A helix-borne tyrosine, able both to pack and to hydrogen-bond, stood out in the chosen site on Peptidase M15 from Prevotellaceae, the target of this nanobody. The direction of every change in binding, like every structure, came from computation and was not checked by experiment.

Target sequence (possibly a single domain): MNKNNKKNRNMKRENTQHACPFRLTPHFTLEEMTHSETARLYDIDNTPTPEVIHNLQTLCTKVLEPLRKEFGPVRVTSGYRSAWLNHLVGGVKRSQHILGQAADIHIPDRRRGVGMLEFIFMTLDYDQLLLEHNAQGGEWIHVSYNESHNRCVMIPYYMGN

Starting nanobody, numbered sequentially along the chain: QVQLQESGGGLVQAGGSLRLSCAASGSFTPDYGMGWYRQAPGKQRELVAHSNSNGDLAYADSVKGRFTISRDNAKNTVYLQMNSLKPEDTAVYYCNALRVEPPESVESYWGQGTQVTVSS

Computed backbone of the complex, before any changes:
């Protein structure tokens, strides 16, 4: 119903949330690869450049889609981070998250996380592959992909954040 | 629960200096990131200076070289030394304590704010 009533008329064009999501690859969207609750709470712009978007597409194509095919849906907890966002979350100054080259992946438990880690290690190309831990016993996988310089470094216990 | 107590705001002439303090109490630990935000009337809140959980420091471009953030872990206090103040630095300044744990958990606490007014 349009119209008349402006609701005023809403003219507020609905923000782009009603549009189709920007898909980087068949199962991963730009929104999920740039989402951050910290950025939202602190009013940090986390909009990537086209070069970062390209890197995210490469990471999704080379790592995340194969991982999803093997293990089912993959929850990315951190993808691209702007420099301010990276600083706020305690990331290192040259984090590959700033370049769109890295993702942190939720793991449901240690055994399944080790299986995901082993799959990436054995079958995919990557730059860094870490099973990260925090002091409270939280665990996640950090994986990165750099098309021009994959170092294939795997650390199955890495103290994170 | 973390409580933050700000002090040091006030009226100062352009070119002058102020030092803001923010004392943390309660369940605060030194691994919280701490920083200063400001909000001028009609503008969005902006991050001014921040010391993260690793002790790295960062500043907004508009204050680099004029403002310095520092911490005294023995007093659980963060400071903002503001030098060469300009009228555009006029704002309410807020202290914040932030701890980010794996991505579902963000603990954030805010002070009440302290007014800084820079007269020309």
């Amino acid at each position: 119903m349009n119209k008349n009533n402006k609701k005023n008329r809403n003219m507020k064009r609905e923000n782009t949330q009603h549009a189709c999501p920007f898909r980087l690859t068949p199962h991963f969207t730009l929104e999920e690869m740039t989402h951050s609750e910290t950025a939202r709470l602190y009013d940090i712009d986390n909009t990537p450049t086209p070069e970062v978007i390209h890197n995210l597409q490469t990471l999704c194509t080379k790592v995340l889609e194969p991982l999803r095919k093997e293990f089912g849906p993959v929850r990315v907890t951190s993808g691209y981070r702007s420099a301010w966002l990276n600083h706020l979350v305690g990331g290192v100054k040259r984090s590959q998250h700033i370049l769109g080259q890295a993702a942190d992946i939720h793991i449901p438990d240690r055994r399944r996380g080790v299986g995901m880690l082993e799959f990436i290690f054995m079958t995919l190309d990557y730059d860094q592959l870490l099973l990260e831990h925090n002091a409270q016993g939280g665990e996640w996988i950090h994986v990165s992909y750099n098309e021009s310089h994959n170092r294939c470094v795997m650390i199955p216990y890495y103290m994170g954040n | 629960q973390v409580q933050l107590q700000e002090s040091g705001g006030g009226l100062v002439q352009a070119g002058g200096s102020l030092r803001l303090s923010c004392a943390a109490s309660g369940s605060f630990t030194p691994d919280y990131g701490m920083g200063w935000y400001r909000q001028a009337p009609g503008k969005q809140r902006e991050l001014v200076a921040h010391s993260n959980s690793n002790g790295d420091l960062a500043y907004a471009d508009s204050v680099k070289g004029r403002f310095t953030i520092s911490r005294d872990n023995a007093k659980n206090t963060v400071y903002l030394q503001m030098n060469s103040l300009k009228p555009e630095d006029t704002a309410v300044y807020y202290c914040n304590a932030l701890r980010v744990e794996p991505p579902e958990s963000v603990e954030s606490y805010w002070g009440q704010g302290t007014q800084v007014t820079v007269s020309s």

At the start, that tyrosine, target Tyr42, lay against the binder's framework and CDR3, while CDR2 met target Trp84, His87 and Leu88 on another helix. Each candidate was made from, and compared with, the best design so far.

The first candidate, Asn54Asp, altered a CDR2 residue that hydrogen-bonded to the backbone of target Gly90. It was expected to be a weaker binder. Asp54 held no steady contact, probably because a carboxylate cannot donate a hydrogen bond as the amide can.

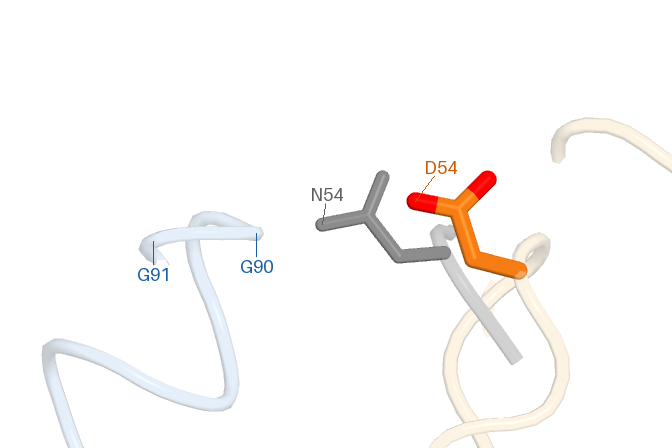
Asn54Asp near target Gly90 and Gly91, with the old side chain gray, the new one orange and target residues blue. Only one of the repeated predictions is pictured each time, with dashes for its possible hydrogen bonds; a bond that most other predictions lack is treated as absent in the text.

Glu101Gln+Glu104Tyr removed two CDR3 charges: Glu101 had grazed target Gln136, and Glu104 had formed a salt bridge with target Arg75. The pair came out behind in the prediction. Gln101 packed against Gln136, but Tyr104 found no lasting partner. The lost bridge may have mattered, although the substitutions were not separated.

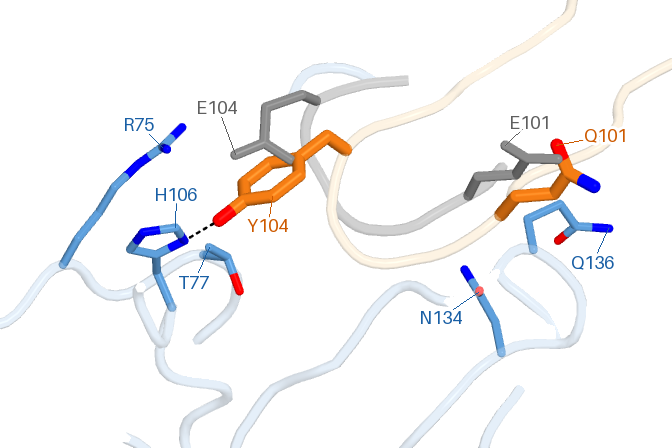
Glu101Gln+Glu104Tyr with target Arg75, Thr77, His106, Asn134 and Gln136.

In Ser53Ala+Pro103Gly, the original CDR2 serine and CDR3 proline had only brushed target Gly90 and Thr77, respectively. The predicted effect was negative. Neither replacement kept a steady contact, and binder Glu104 lost its bridge to target Arg75. Glycine may have loosened CDR3, but the alanine could also have contributed.

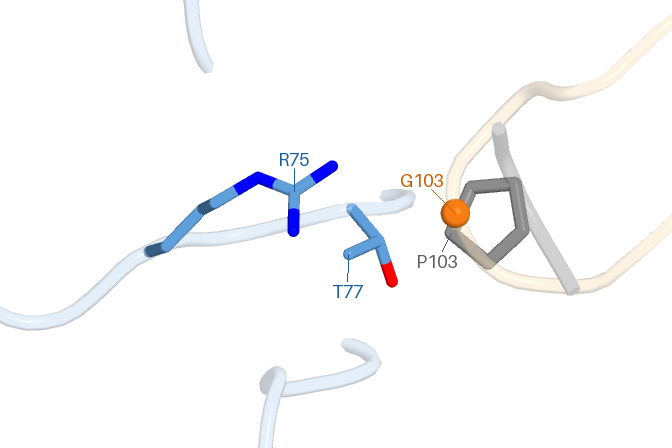
Pro103Gly with target Arg75 and Thr77.

Ser105Val replaced a CDR3 residue with no steady hold on the target. This candidate was expected to be a stronger binder and became the best design so far. Val105 packed against target Thr38 and Tyr42, suggesting that a small nonpolar side chain suited this helix face, and binder Glu101 settled against target Gln136. Binder Asn96 left Tyr42 and the Glu104 salt bridge disappeared, so neither contact appeared essential.

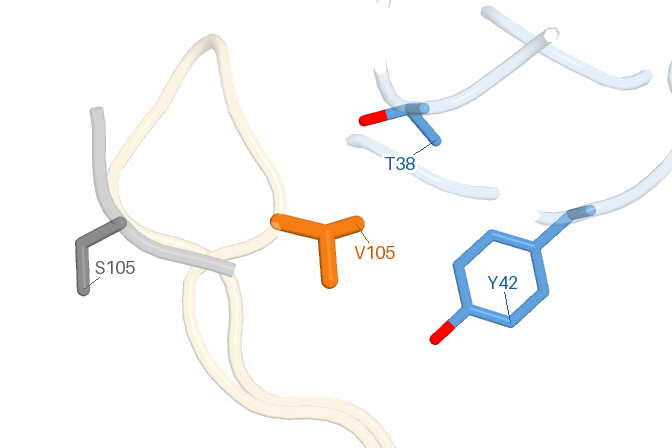
Ser105Val with target Thr38 and Tyr42, the old binder laid onto the new pose.

Tyr59Gly removed a CDR2 ring at the margin of target Trp84. The prediction was essentially unchanged, and the substitution was not kept. Gly59 remained just as peripheral, while binder Leu47 gained packing on target Ile44. The ring apparently contributed little.

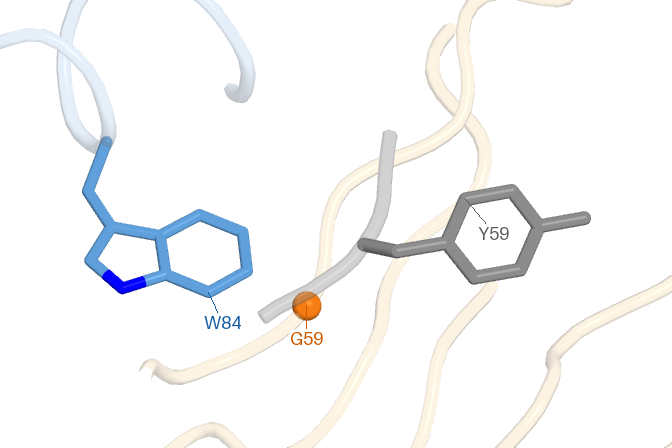
Tyr59Gly beside target Trp84.

Ser53Thr+Tyr59Glu combined two CDR2 positions that lightly touched target Gly90 and Trp84, respectively. It came out ahead in the prediction, and both substitutions were carried forward. The new residues still made only glancing contact, but binder Tyr37 gained a hydrogen bond to the target Tyr42 backbone, and binder Leu47 and Asn54 packed on target Ile44 and Gly90. Binder Leu47 and Ala58 meanwhile released target Leu88 and His87. The benefit may have been indirect and could not be assigned to either substitution.

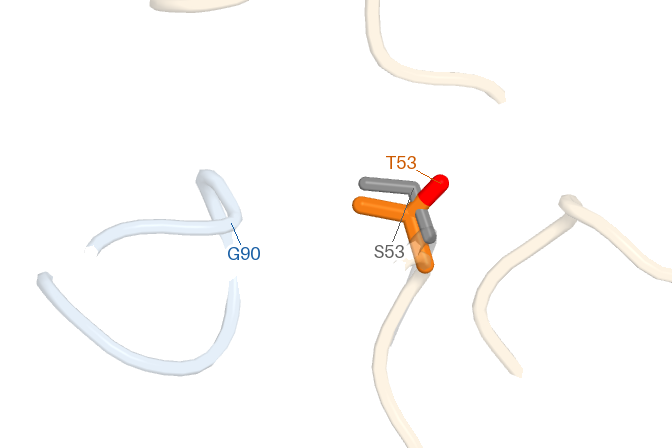
Ser53Thr beside target Gly90.

Next came Asn52Asp+Pro103Lys. In CDR2, Asn52 had packed on target His87 and hydrogen-bonded to its backbone; in CDR3, Pro103 by then rested on target Trp140. The predicted effect was strongly negative. Asp52 kept the packing without the bond, Lys103 lay on target Val89 instead, and binder Tyr37 and Asn54 lost their bonds to the target backbone. Loss of either the amide donor or the rigid proline could have been responsible.

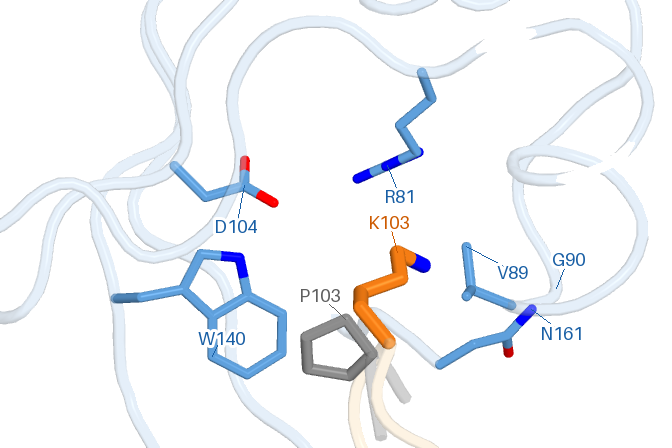
Pro103Lys with target Arg81, Val89, Gly90, Asp104, Trp140 and Asn161.

Asn52His changed only that asparagine, the partner of target His87. A weaker binder was predicted. His52 touched target His87, Leu88 and Gly90 and bonded to the backbone of Leu88 instead, but the pose shifted. Binder Tyr37 lost its packing on target Tyr42, and binder Arg45 and Asn54 lost bonds to the backbones of target Leu41 and Gly90. The larger ring seemed to gain local contact at the expense of the overall fit.

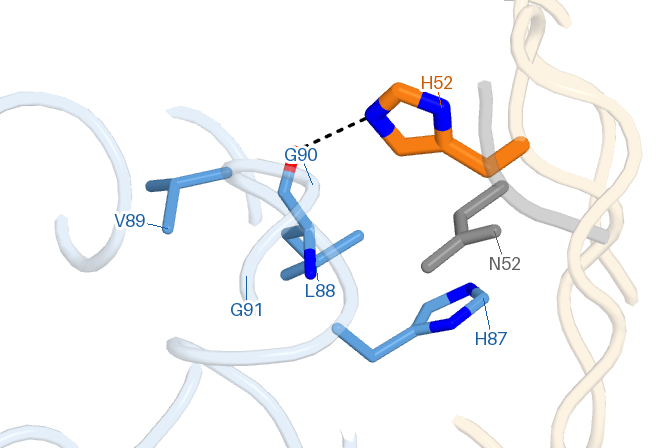
Asn52His with target His87, Leu88, Val89, Gly90 and Gly91.

Ser51Tyr+Pro102Ser replaced a CDR2 serine at the edge of target His87 and a CDR3 proline whose backbone hydrogen-bonded to target Asn134. The candidate came out far behind in the prediction. Tyr51 remained marginal, while Ser102 lay on target Trp140 without the Asn134 bond; binder Tyr37 also lost its bond to target Tyr42. Added bulk in CDR2 and added flexibility in CDR3 were both plausible causes.

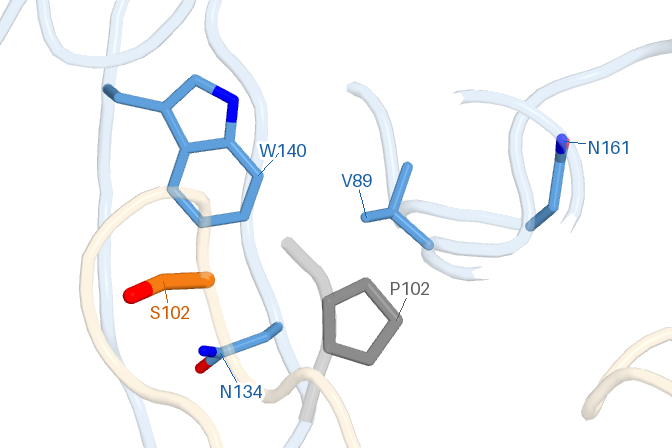
Pro102Ser with target Val89, Asn134, Trp140 and Asn161.

Glu101Arg reversed the charge of the CDR3 residue packed against target Gln136. This candidate was expected to be a much weaker binder. Arg101 scarcely reached Gln136, and framework Tyr37 and Arg45 lost their contacts with target Tyr42 and the Leu41 backbone, respectively. The long, positive side chain may have unsettled the binder, though the local contacts did not explain so large an effect.

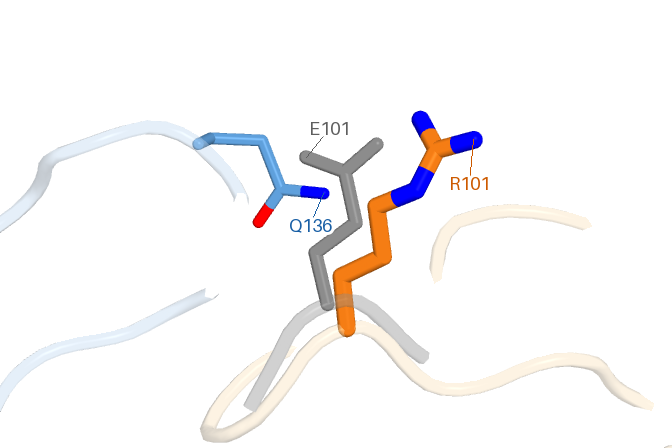
Glu101Arg beside target Gln136.

Pro102Gln returned to the CDR3 proline bonded through its backbone to target Asn134. The predicted effect was neutral, and proline was retained. Gln102 preserved the bond and added no steady contact, suggesting that the proline ring itself was dispensable.

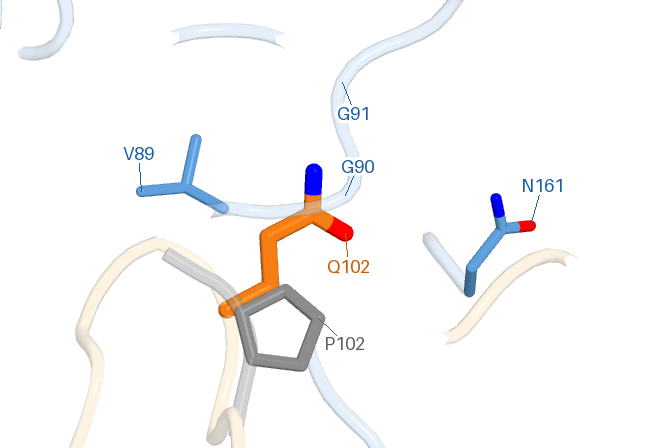
Pro102Gln with target Val89, Gly90, Gly91 and Asn161.

Leu57Ser exchanged a CDR2 leucine that only skimmed target His87. It fell behind in the prediction. Ser57 skimmed the same residue, so the contacts offered no explanation.

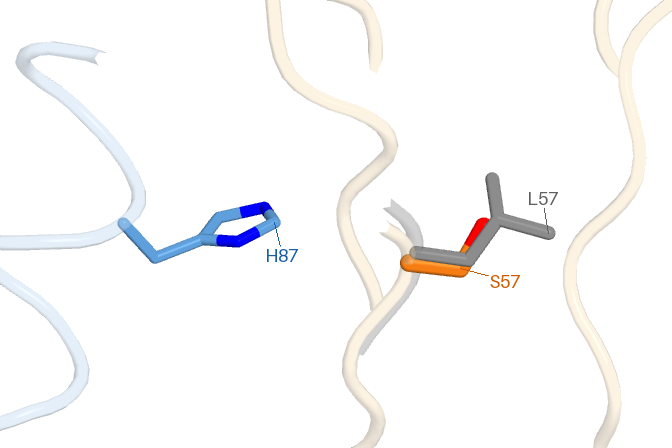
Leu57Ser near target His87, the old binder laid onto the new pose.

Ser51Ile+Leu98Val paired the CDR2 serine bordering target His87 with a CDR3 leucine that spanned target Tyr42 and Leu88. The predicted effect was negative. Ile51 stayed peripheral, and Val98 reached only Tyr42. Binder Val105 gained packing on target Thr38 and Leu88, but framework Tyr37 and Arg45 lost their bonds to the target backbone, and Arg45 its salt bridge to target Asp43. Valine may have been too short to join the two helices, although its effect was not isolated.

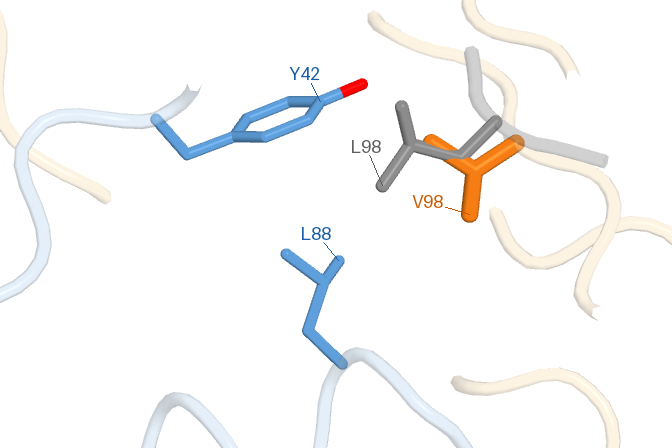
Leu98Val with target Tyr42 and Leu88.

Pro102Tyr placed an aromatic ring where the CDR3 backbone bonded to target Asn134. The candidate was expected to be a stronger binder and became the best design so far. Tyr102 kept that bond and packed against target Gly90, Trp140, Gly160 and Asn161. Its broad ring probably covered surface that proline and glutamine had left unused.

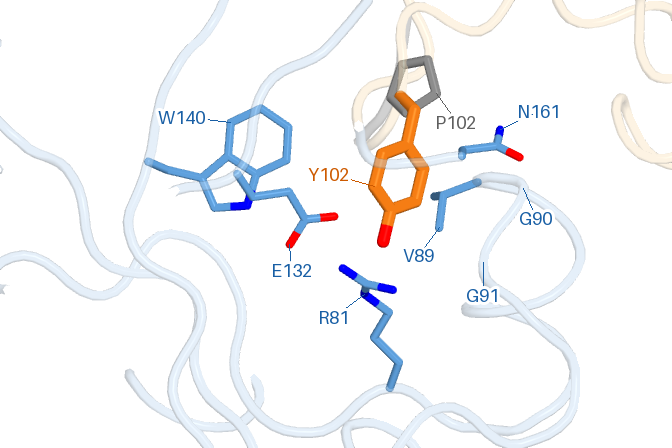
Pro102Tyr with target Arg81, Val89, Gly90, Gly91, Glu132, Trp140 and Asn161.

Tyr102Ser exchanged that ring, which lay on target Trp140 and the nearby loops, for a small polar side chain. It came out far behind in the prediction. Ser102 made no steady contact, the pose shifted, and binder Glu101 and Pro103 left target Gln136 and Trp140. Both serine-containing candidates at this position thus lacked the Asn134 bond, suggesting that serine could not hold the loop in place.

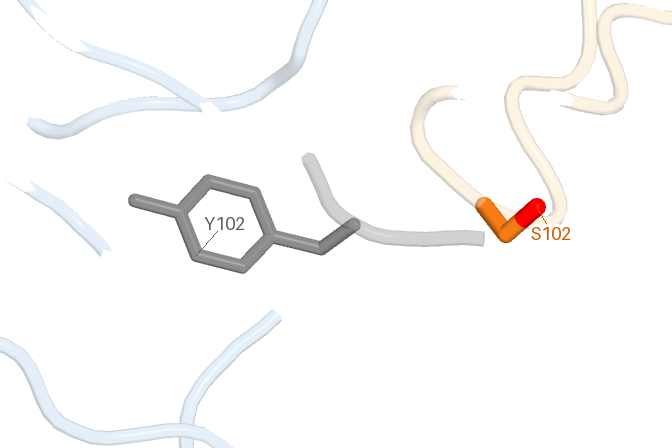
Tyr102Ser, the old binder laid onto the new pose, with no target residue close enough to be drawn.

The best design overall carried Ser53Thr+Tyr59Glu+Pro102Tyr+Ser105Val. It was expected to be a much stronger binder than the start, and its interface was modelled with confidence.

Final sequence: QVQLQESGGGLVQAGGSLRLSCAASGSFTPDYGMGWYRQAPGKQRELVAHSNTNGDLAEADSVKGRFTISRDNAKNTVYLQMNSLKPEDTAVYYCNALRVEYPEVVESYWGQGTQVTVSS

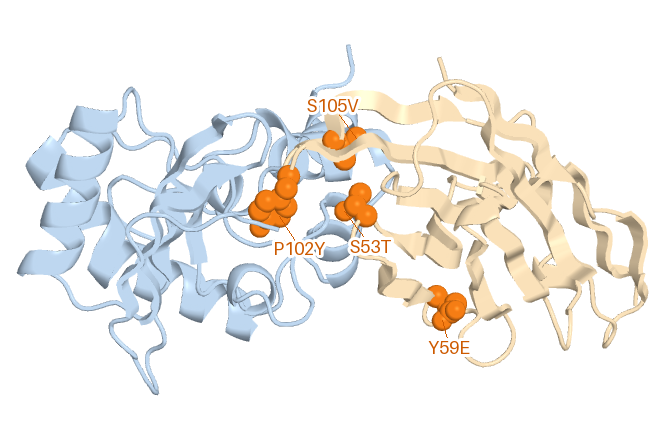
The final complex, with the target pale blue, the binder pale orange and side chains that differ from the start as orange spheres.

The predictions favored a binder that surrounded target Tyr42 with nonpolar and aromatic side chains (Tyr37, Leu98, Val105 and Trp110), supported by a hydrogen bond from Ser108 and a salt bridge from Arg45 to target Asp43. Along target Trp84, His87, Leu88 and Gly90, they favored retaining binder His50 and the neutral amides of Asn52 and Asn54. At target Trp140, they favored a large aromatic residue at binder position 102, with its backbone bonded to target Asn134 and Pro103 beside it. Binder Thr53 and Glu59 were supported only as a pair.

The predictions argued against aspartate at binder position 54, histidine at 52, serine at 57 or 102, and arginine at 101. Aspartate at 52, bulkier residues at 51, valine at 98 and replacements for Pro103 were disfavored only in combinations. Added local contact was not favored when it displaced the framework from the target helix bearing Leu41 and Tyr42.